The target is a cyclic-phosphate processing Receiver domain-containing protein, or one domain of it. Its site spans strands, the face of a helix, a basic loop and an acidic loop.

Target sequence: MSYDMFLDDERLPPTNRPGKPERDWVIVRSYQQAVDYIEENGFPRFISFDHDLGEAKETGYDFAKWLISQDIDKMWMPEDFDFYVHSQNPIGKLNIEKAFESYFNYLEMQSEKL

The binder is an antibody Fv, numbered sequentially along each chain, and starts as: VH: QVQLQESGPGLVKPSETLSLTCTVSGGSVLTYDVYLGWIRQPPGKGLEWIGSINDFGRATYNPSLKSRVTISVDTSKNQFSLKMNSMTAADTAVYYCARLERVTSGGGKERVSRFIQYWGQGTLVTVSS VL: QSALTQPPSVSGAPGQRVAISCTGSSAIIGGGNAVHWYQQLPRTAPKLLIYGNSNRASGVPDRFSGSQSGTSASLVITGLQPEDEADYFCQSYYERSRRAVFGTGTKVTVL

Computed backbone of the complex, before any changes:
Amino acid sequence: MSYDMFLDDERLPPTNRPGKPERDWVIVRSYQQAVDYIEENGFPRFISFDHDLGEAKETGYDFAKWLISQDIDKMWMPEDFDFYVHSQNPIGKLNIEKAFESYFNYLEMQSEKL
Amino acid sequence: QVQLQESGPGLVKPSETLSLTCTVSGGSVLTYDVYLGWIRQPPGKGLEWIGSINDFGRATYNPSLKSRVTISVDTSKNQFSLKMNSMTAADTAVYYCARLERVTSGGGKERVSRFIQYWGQGTLVTVSS
Amino acid sequence: QSALTQPPSVSGAPGQRVAISCTGSSAIIGGGNAVHWYQQLPRTAPKLLIYGNSNRASGVPDRFSGSQSGTSASLVITGLQPEDEADYFCQSYYERSRRAVFGTGTKVTVL
Repeated sequence: MSYDMFLDDERLPPTNRPGKPERDWVIVRSYQQAVDYIEENGFPRFISFDHDLGEAKETGYDFAKWLISQDIDKMWMPEDFDFYVHSQNPIGKLNIEKAFESYFNYLEMQSEKL
Repeated sequence: QVQLQESGPGLVKPSETLSLTCTVSGGSVLTYDVYLGWIRQPPGKGLEWIGSINDFGRATYNPSLKSRVTISVDTSKNQFSLKMNSMTAADTAVYYCARLERVTSGGGKERVSRFIQYWGQGTLVTVSS
Repeated sequence: QSALTQPPSVSGAPGQRVAISCTGSSAIIGGGNAVHWYQQLPRTAPKLLIYGNSNRASGVPDRFSGSQSGTSASLVITGLQPEDEADYFCQSYYERSRRAVFGTGTKVTVL
């Protein structure tokens, strides 16, 4: 079944969004937790990313790059996969957004070749 | 019952920034699985997609316009906005705000698409000195 | 770049049938990617007619119908009436990149 993921070392996801069915986020607190969860449970339909993950070496951007590298091999990202970057780090936010934008443009170009 | 209403100046000088606001009534600007967008139509011509903002507020833009366009949302006023820098005469058009909804196509292949359920009334923006 | 191609105009007498084609690449229309249709009456905003290839929007008469096959979609108006004189646009959507793509538009004239 599809699920939504919230990556943040401290914060909780928003609890009240108009029109959203009541359901829990999958909350992961680190790069490695996010990777482990996806390897066990599959690619989520939606991710809200933080960038700075406390003292950890890996960032939300590292996670975004890992997701893309996995999808290149496995092609398991849902067509309707969507995301948001809730990080206050403007460089991290831009890097995550650009990584997915570039990847989605690549996928679109491949589909035009048939 | 959802209604969209554009507001902003009808006349913009060349090189200046266009700023338009769309007020949403009968629904929230950030509604699950509903996107908000901007479309323009030069007089006598077709429709051009400018960009959209997803249900969390992440914007995606037409690549040909991306360098000079910003779409943002203000949940406290139930509004979303378009800013377009460096306006030229070629930007003269009717500007529409739009509310997009999701559908899954039939015919045995489930493909996700989005269509414009609600259009604003449109506002003419003329770029003239 | 990517555009959906429509005939610039079609015409018919009252009561007749007209069809408007919308063609694109296999990526933008093919593979079951849905096509949506809008009517734009003179000096008004477009309004939704058909979504998801064949679903009529609320209040749209059943003389309007849509279909999709291969890399082409079609809007058919039967029992053509004077008030159907308008511009008609098809639209598809690249879900991955979150982009709407509009057709070139077709003017329907009622003779």

Every structure here is computed, and every binding outcome is judged from those models rather than measured.

The first mutant carries light-chain S26I, at a CDR-L1 serine that rests against target L114. The mutation likely makes the binder neither tighter nor looser than the starting design. Isoleucine meets the same leucine, apparently gaining little from its bulk, so serine stays.

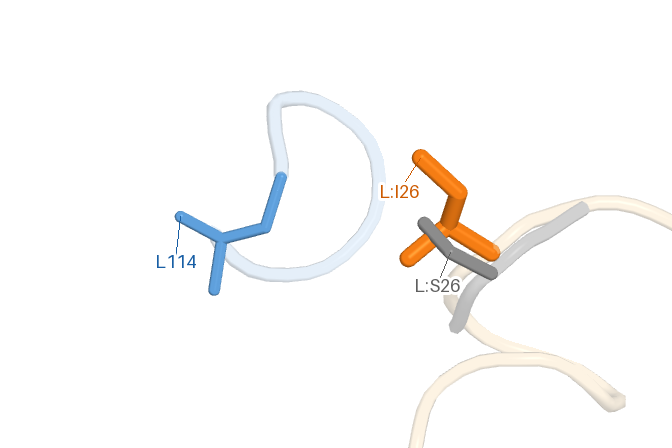
Light-chain S26I beside target L114, with the old side chain gray, the new one orange and target residues blue. These views use one predicted model apiece and draw its polar contacts as dashes; the text counts only contacts that most of the models share.

Heavy-chain R58I replaces a CDR-H2 arginine that forms a salt bridge with target D82, lies against F83 and hydrogen-bonds to its backbone. With this mutation, predicted affinity falls sharply. Isoleucine merely touches D82 and the pose shifts, probably because a hydrocarbon side chain supplies neither charge nor hydrogen bonds.

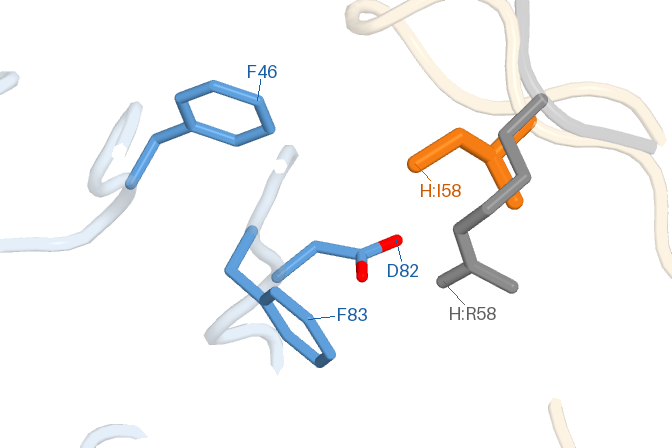
Heavy-chain R58I near target F46, D82 and F83, with the old binder laid onto the new pose.

Heavy-chain R58W puts tryptophan in place of the same partner of target D82 and F83. This mutant is likely far looser than the starting design. It has no reliable modelled pose, but both substitutions suggest that bulk cannot replace arginine's charged tip.

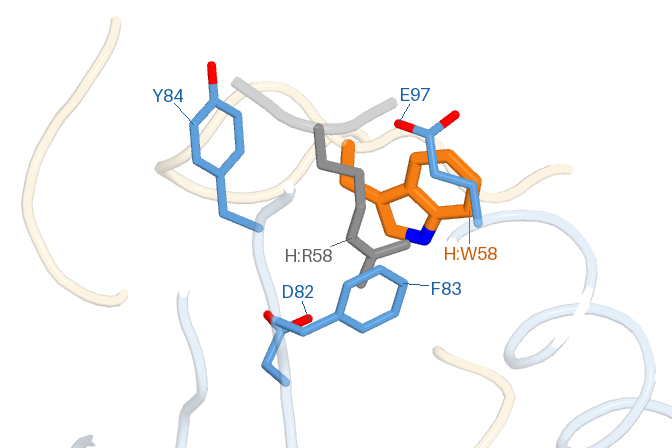
Heavy-chain R58W with target D82, F83, Y84 and E97.

The next mutant combines heavy-chain D33H with light-chain S26D/Y94D. In the binder, D33 of CDR-H1 pairs with target R45, S26 touches L114, and Y94 of CDR-L3 lies against E108 and hydrogen-bonds to E112. Given these mutations, the binder will likely bind much worse. Its pose is uncertain. Aspartates near the acidic helix may be repelled, but no single mutation can be blamed.

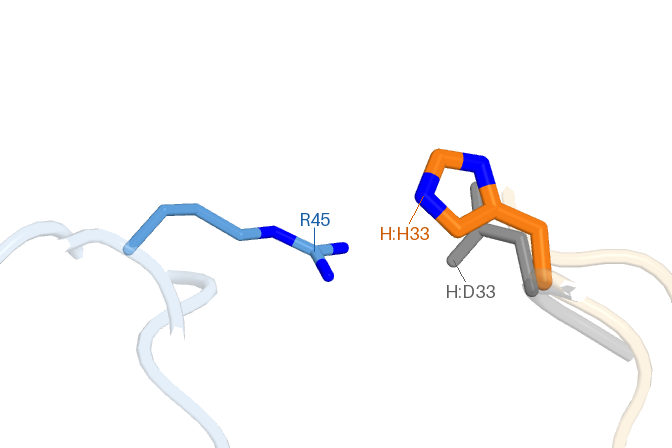
Heavy-chain D33H near target R45, with the mutant laid onto the earlier pose.

Light-chain R98K alters a CDR-L3 arginine that forms a salt bridge with target D82 and hydrogen-bonds to the backbone of D80 and F81. It seems to help predicted binding, and gives the best design so far. Lysine lies against D82 without those bonds, while heavy-chain R58 gains contact with target Y84. The smaller residue may let its neighbours settle, though the contacts do not clearly explain the gain.

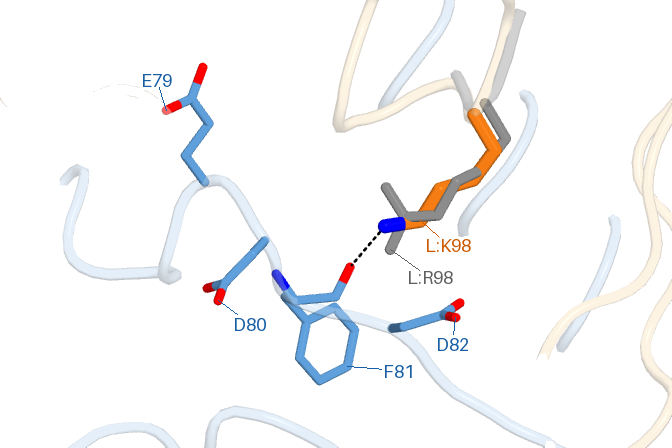
Light-chain R98K with target E79, D80, F81 and D82.

Heavy-chain G57E adds a side chain to a CDR-H2 glycine that only grazes target Y84. It likely makes the binder looser than the best design so far, and is dropped. Glutamate forms a salt bridge with target K20, but heavy-chain N54 loses its packing against D82 and its bond to the F83 backbone. That loss may outweigh the new charge pair.

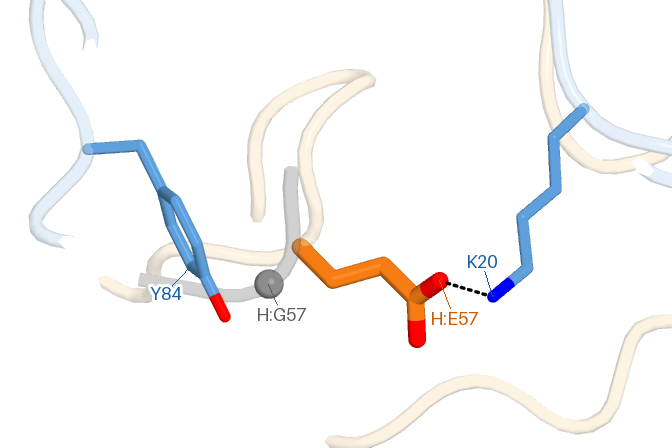
Heavy-chain G57E with target K20 and Y84.

Heavy-chain F56L changes a CDR-H2 ring nestled among target R17, W25, F46 and Y84. With leucine in place, computed affinity holds. Contact with R17 goes, but the aromatic partners remain, suggesting that they accept a smaller hydrophobic group. Phenylalanine is retained.

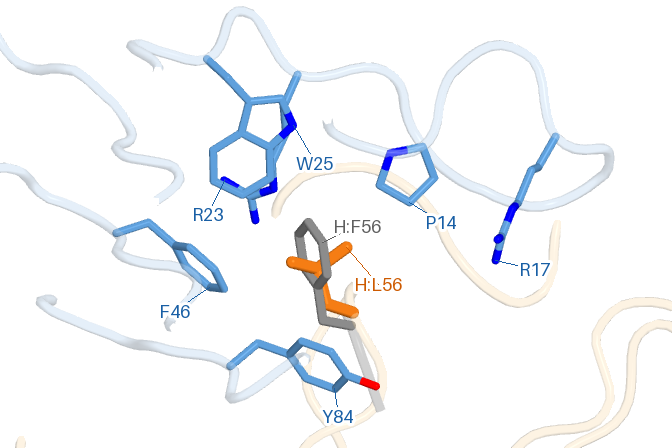
Heavy-chain F56L among target P14, R17, R23, W25, F46 and Y84.

Heavy-chain R111F replaces a CDR-H3 arginine that forms a salt bridge with target E79. The mutant is likely on par with the best design so far, and is not kept. Phenylalanine finds no lasting partner, so the bridge probably contributes little.

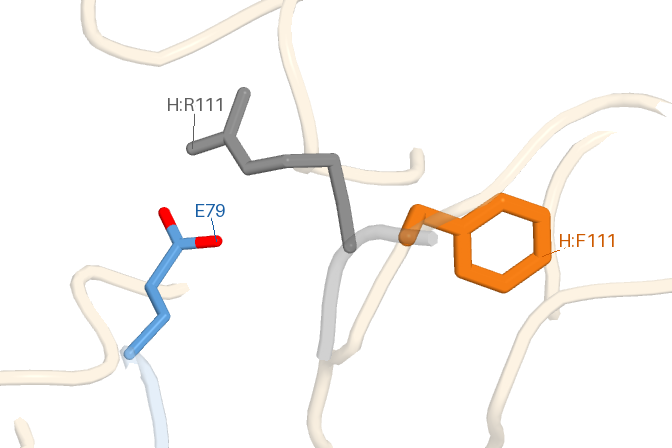
Heavy-chain R111F with target E79.

Heavy-chain Y32G/Y35Q/V112L spans CDR-H1 and CDR-H3. The binder's Y32 rests on target K20 and P21, Y35 hydrogen-bonds to D82, and V112 touches D80 and makes a backbone hydrogen bond with E79. Given this set, the binder will likely bind no differently. Glycine loses contact and glutamine only brushes D82, while leucine meets E79 and D80. A new salt bridge from heavy-chain K109 to target E79 may help offset the losses. The set is left behind.

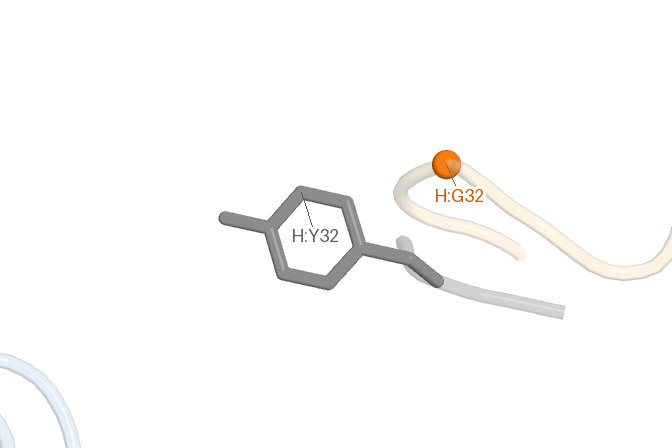
Heavy-chain Y32G, with the old binder laid onto the new pose and no target residue close enough to draw.

Next, heavy-chain D33Y/F56Y accompanies light-chain S97T. In the best design so far, D33 has no stable partner, F56 sits among target R17, W25, F46 and Y84, and S97 of CDR-L3 hydrogen-bonds to E108. The combination appears to help modelled binding and is carried forward. Heavy-chain Y33 reaches target K20, P21 and R23, bonding to the P21 backbone, while Y56 keeps the old ring's partners. Light-chain T97 keeps its hydrogen bond and adds packing against target F104 and E108. Broader contact plausibly explains the gain, but the credit cannot be divided.

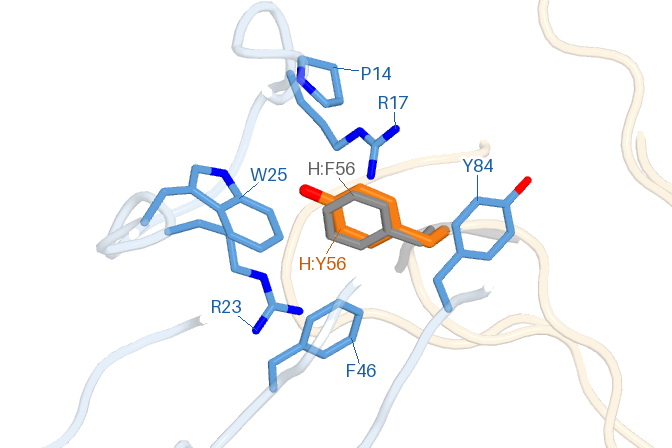
Heavy-chain F56Y among target P14, R17, R23, W25, F46 and Y84.

Light-chain N33L changes a CDR-L1 asparagine with no persistent target contact. It likely makes the binder looser than the best design so far. Leucine only skims target E79, and among several shifts elsewhere, heavy-chain Y33 loses its bond to target P21. The cost may therefore be indirect.

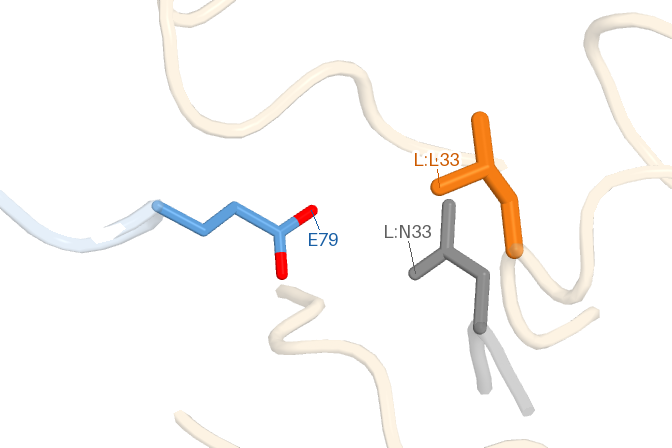
Light-chain N33L with target E79.

Heavy-chain G57E is now made in the design carrying heavy-chain D33Y/F56Y and light-chain S97T/R98K, where the glycine still just brushes target Y84. With this mutation, predicted affinity rises, and it is kept. Glutamate again pairs with target K20, but now heavy-chain N54 keeps its hold on D82 and F83. Heavy-chain Y32 also gains a hydrogen bond to target D4, and Y33 one to the R45 backbone. The intervening mutations apparently let the interface accommodate the same salt bridge at less cost.

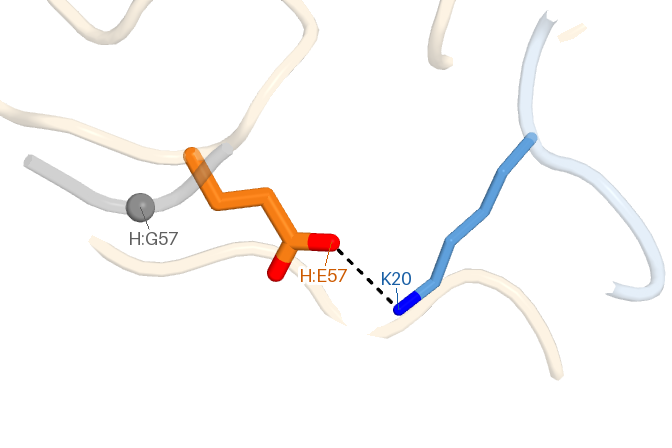
Heavy-chain G57E with target K20.

Heavy-chain D55K reverses the charge of a CDR-H2 aspartate paired with target R23. This mutant is likely far looser than the best design so far. No dependable pose emerges, but repulsion between lysine and the basic loop is a reasonable inference.

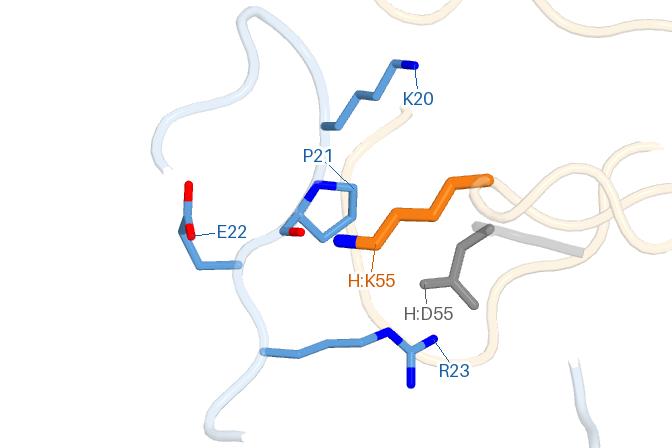
Heavy-chain D55K near target K20, P21, E22 and R23, with the mutant laid onto the earlier pose.

Heavy-chain N54Q lengthens a CDR-H2 asparagine that fits against target D82 and hydrogen-bonds to both it and the F83 backbone. Given glutamine, the binder will likely bind much worse. Of those contacts only the bond to D82 survives, and heavy-chain Y32 loses target D4 and R23. The extra methylene probably pushes the amide out of position.

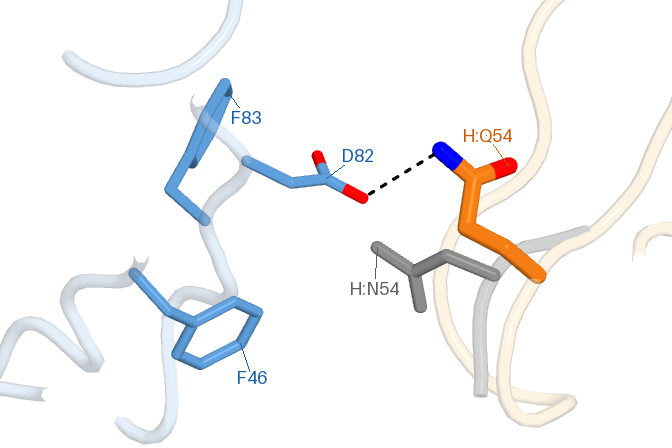
Heavy-chain N54Q with target F46, D82 and F83.

The best design overall carries heavy-chain D33Y/F56Y/G57E and light-chain S97T/R98K, and is predicted to bind far better than the start, with a confidently modelled interface.

Final sequence: VH: QVQLQESGPGLVKPSETLSLTCTVSGGSVLTYYVYLGWIRQPPGKGLEWIGSINDYERATYNPSLKSRVTISVDTSKNQFSLKMNSMTAADTAVYYCARLERVTSGGGKERVSRFIQYWGQGTLVTVSS VL: QSALTQPPSVSGAPGQRVAISCTGSSAIIGGGNAVHWYQQLPRTAPKLLIYGNSNRASGVPDRFSGSQSGTSASLVITGLQPEDEADYFCQSYYERTKRAVFGTGTKVTVL

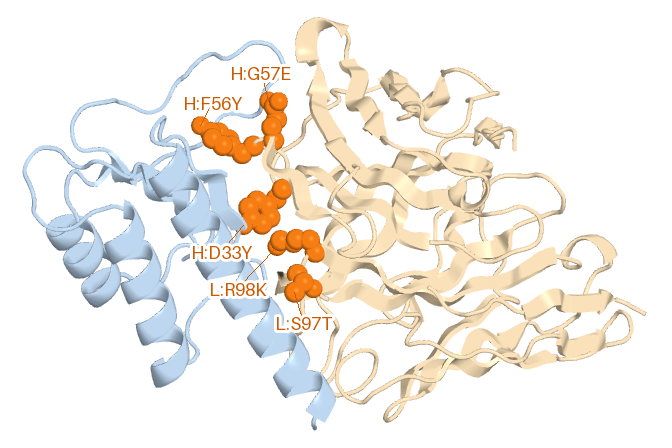
The final complex, with the target pale blue, the binder pale orange and side chains that differ from the start as orange spheres.

The predictions favor a binder anchored through CDR-H2. On the heavy chain, that means asparagine at 54 and arginine at 58 for target D82 and F83, aspartate at 55 facing the basic loop, and an aromatic residue or leucine at 56 against W25, F46 and Y84. Glutamate at heavy-chain 57 reaches target K20, but is favored only in the design that also has tyrosines at heavy-chain 33 and 56 and threonine at light-chain 97. On the light chain, CDR-L3 covers the acidic loop and the helix around target F104 and E108, with lysine preferred to arginine at 98.

Light-chain 26 and heavy-chain 111 each tolerate a hydrophobic replacement without predicted benefit. The models disfavor hydrophobic residues at heavy-chain 58, positive charge at 55, a longer amide at 54, and leucine at light-chain 33. Added acids facing the target helix may also be worth avoiding, although that evidence comes only from a combined mutant.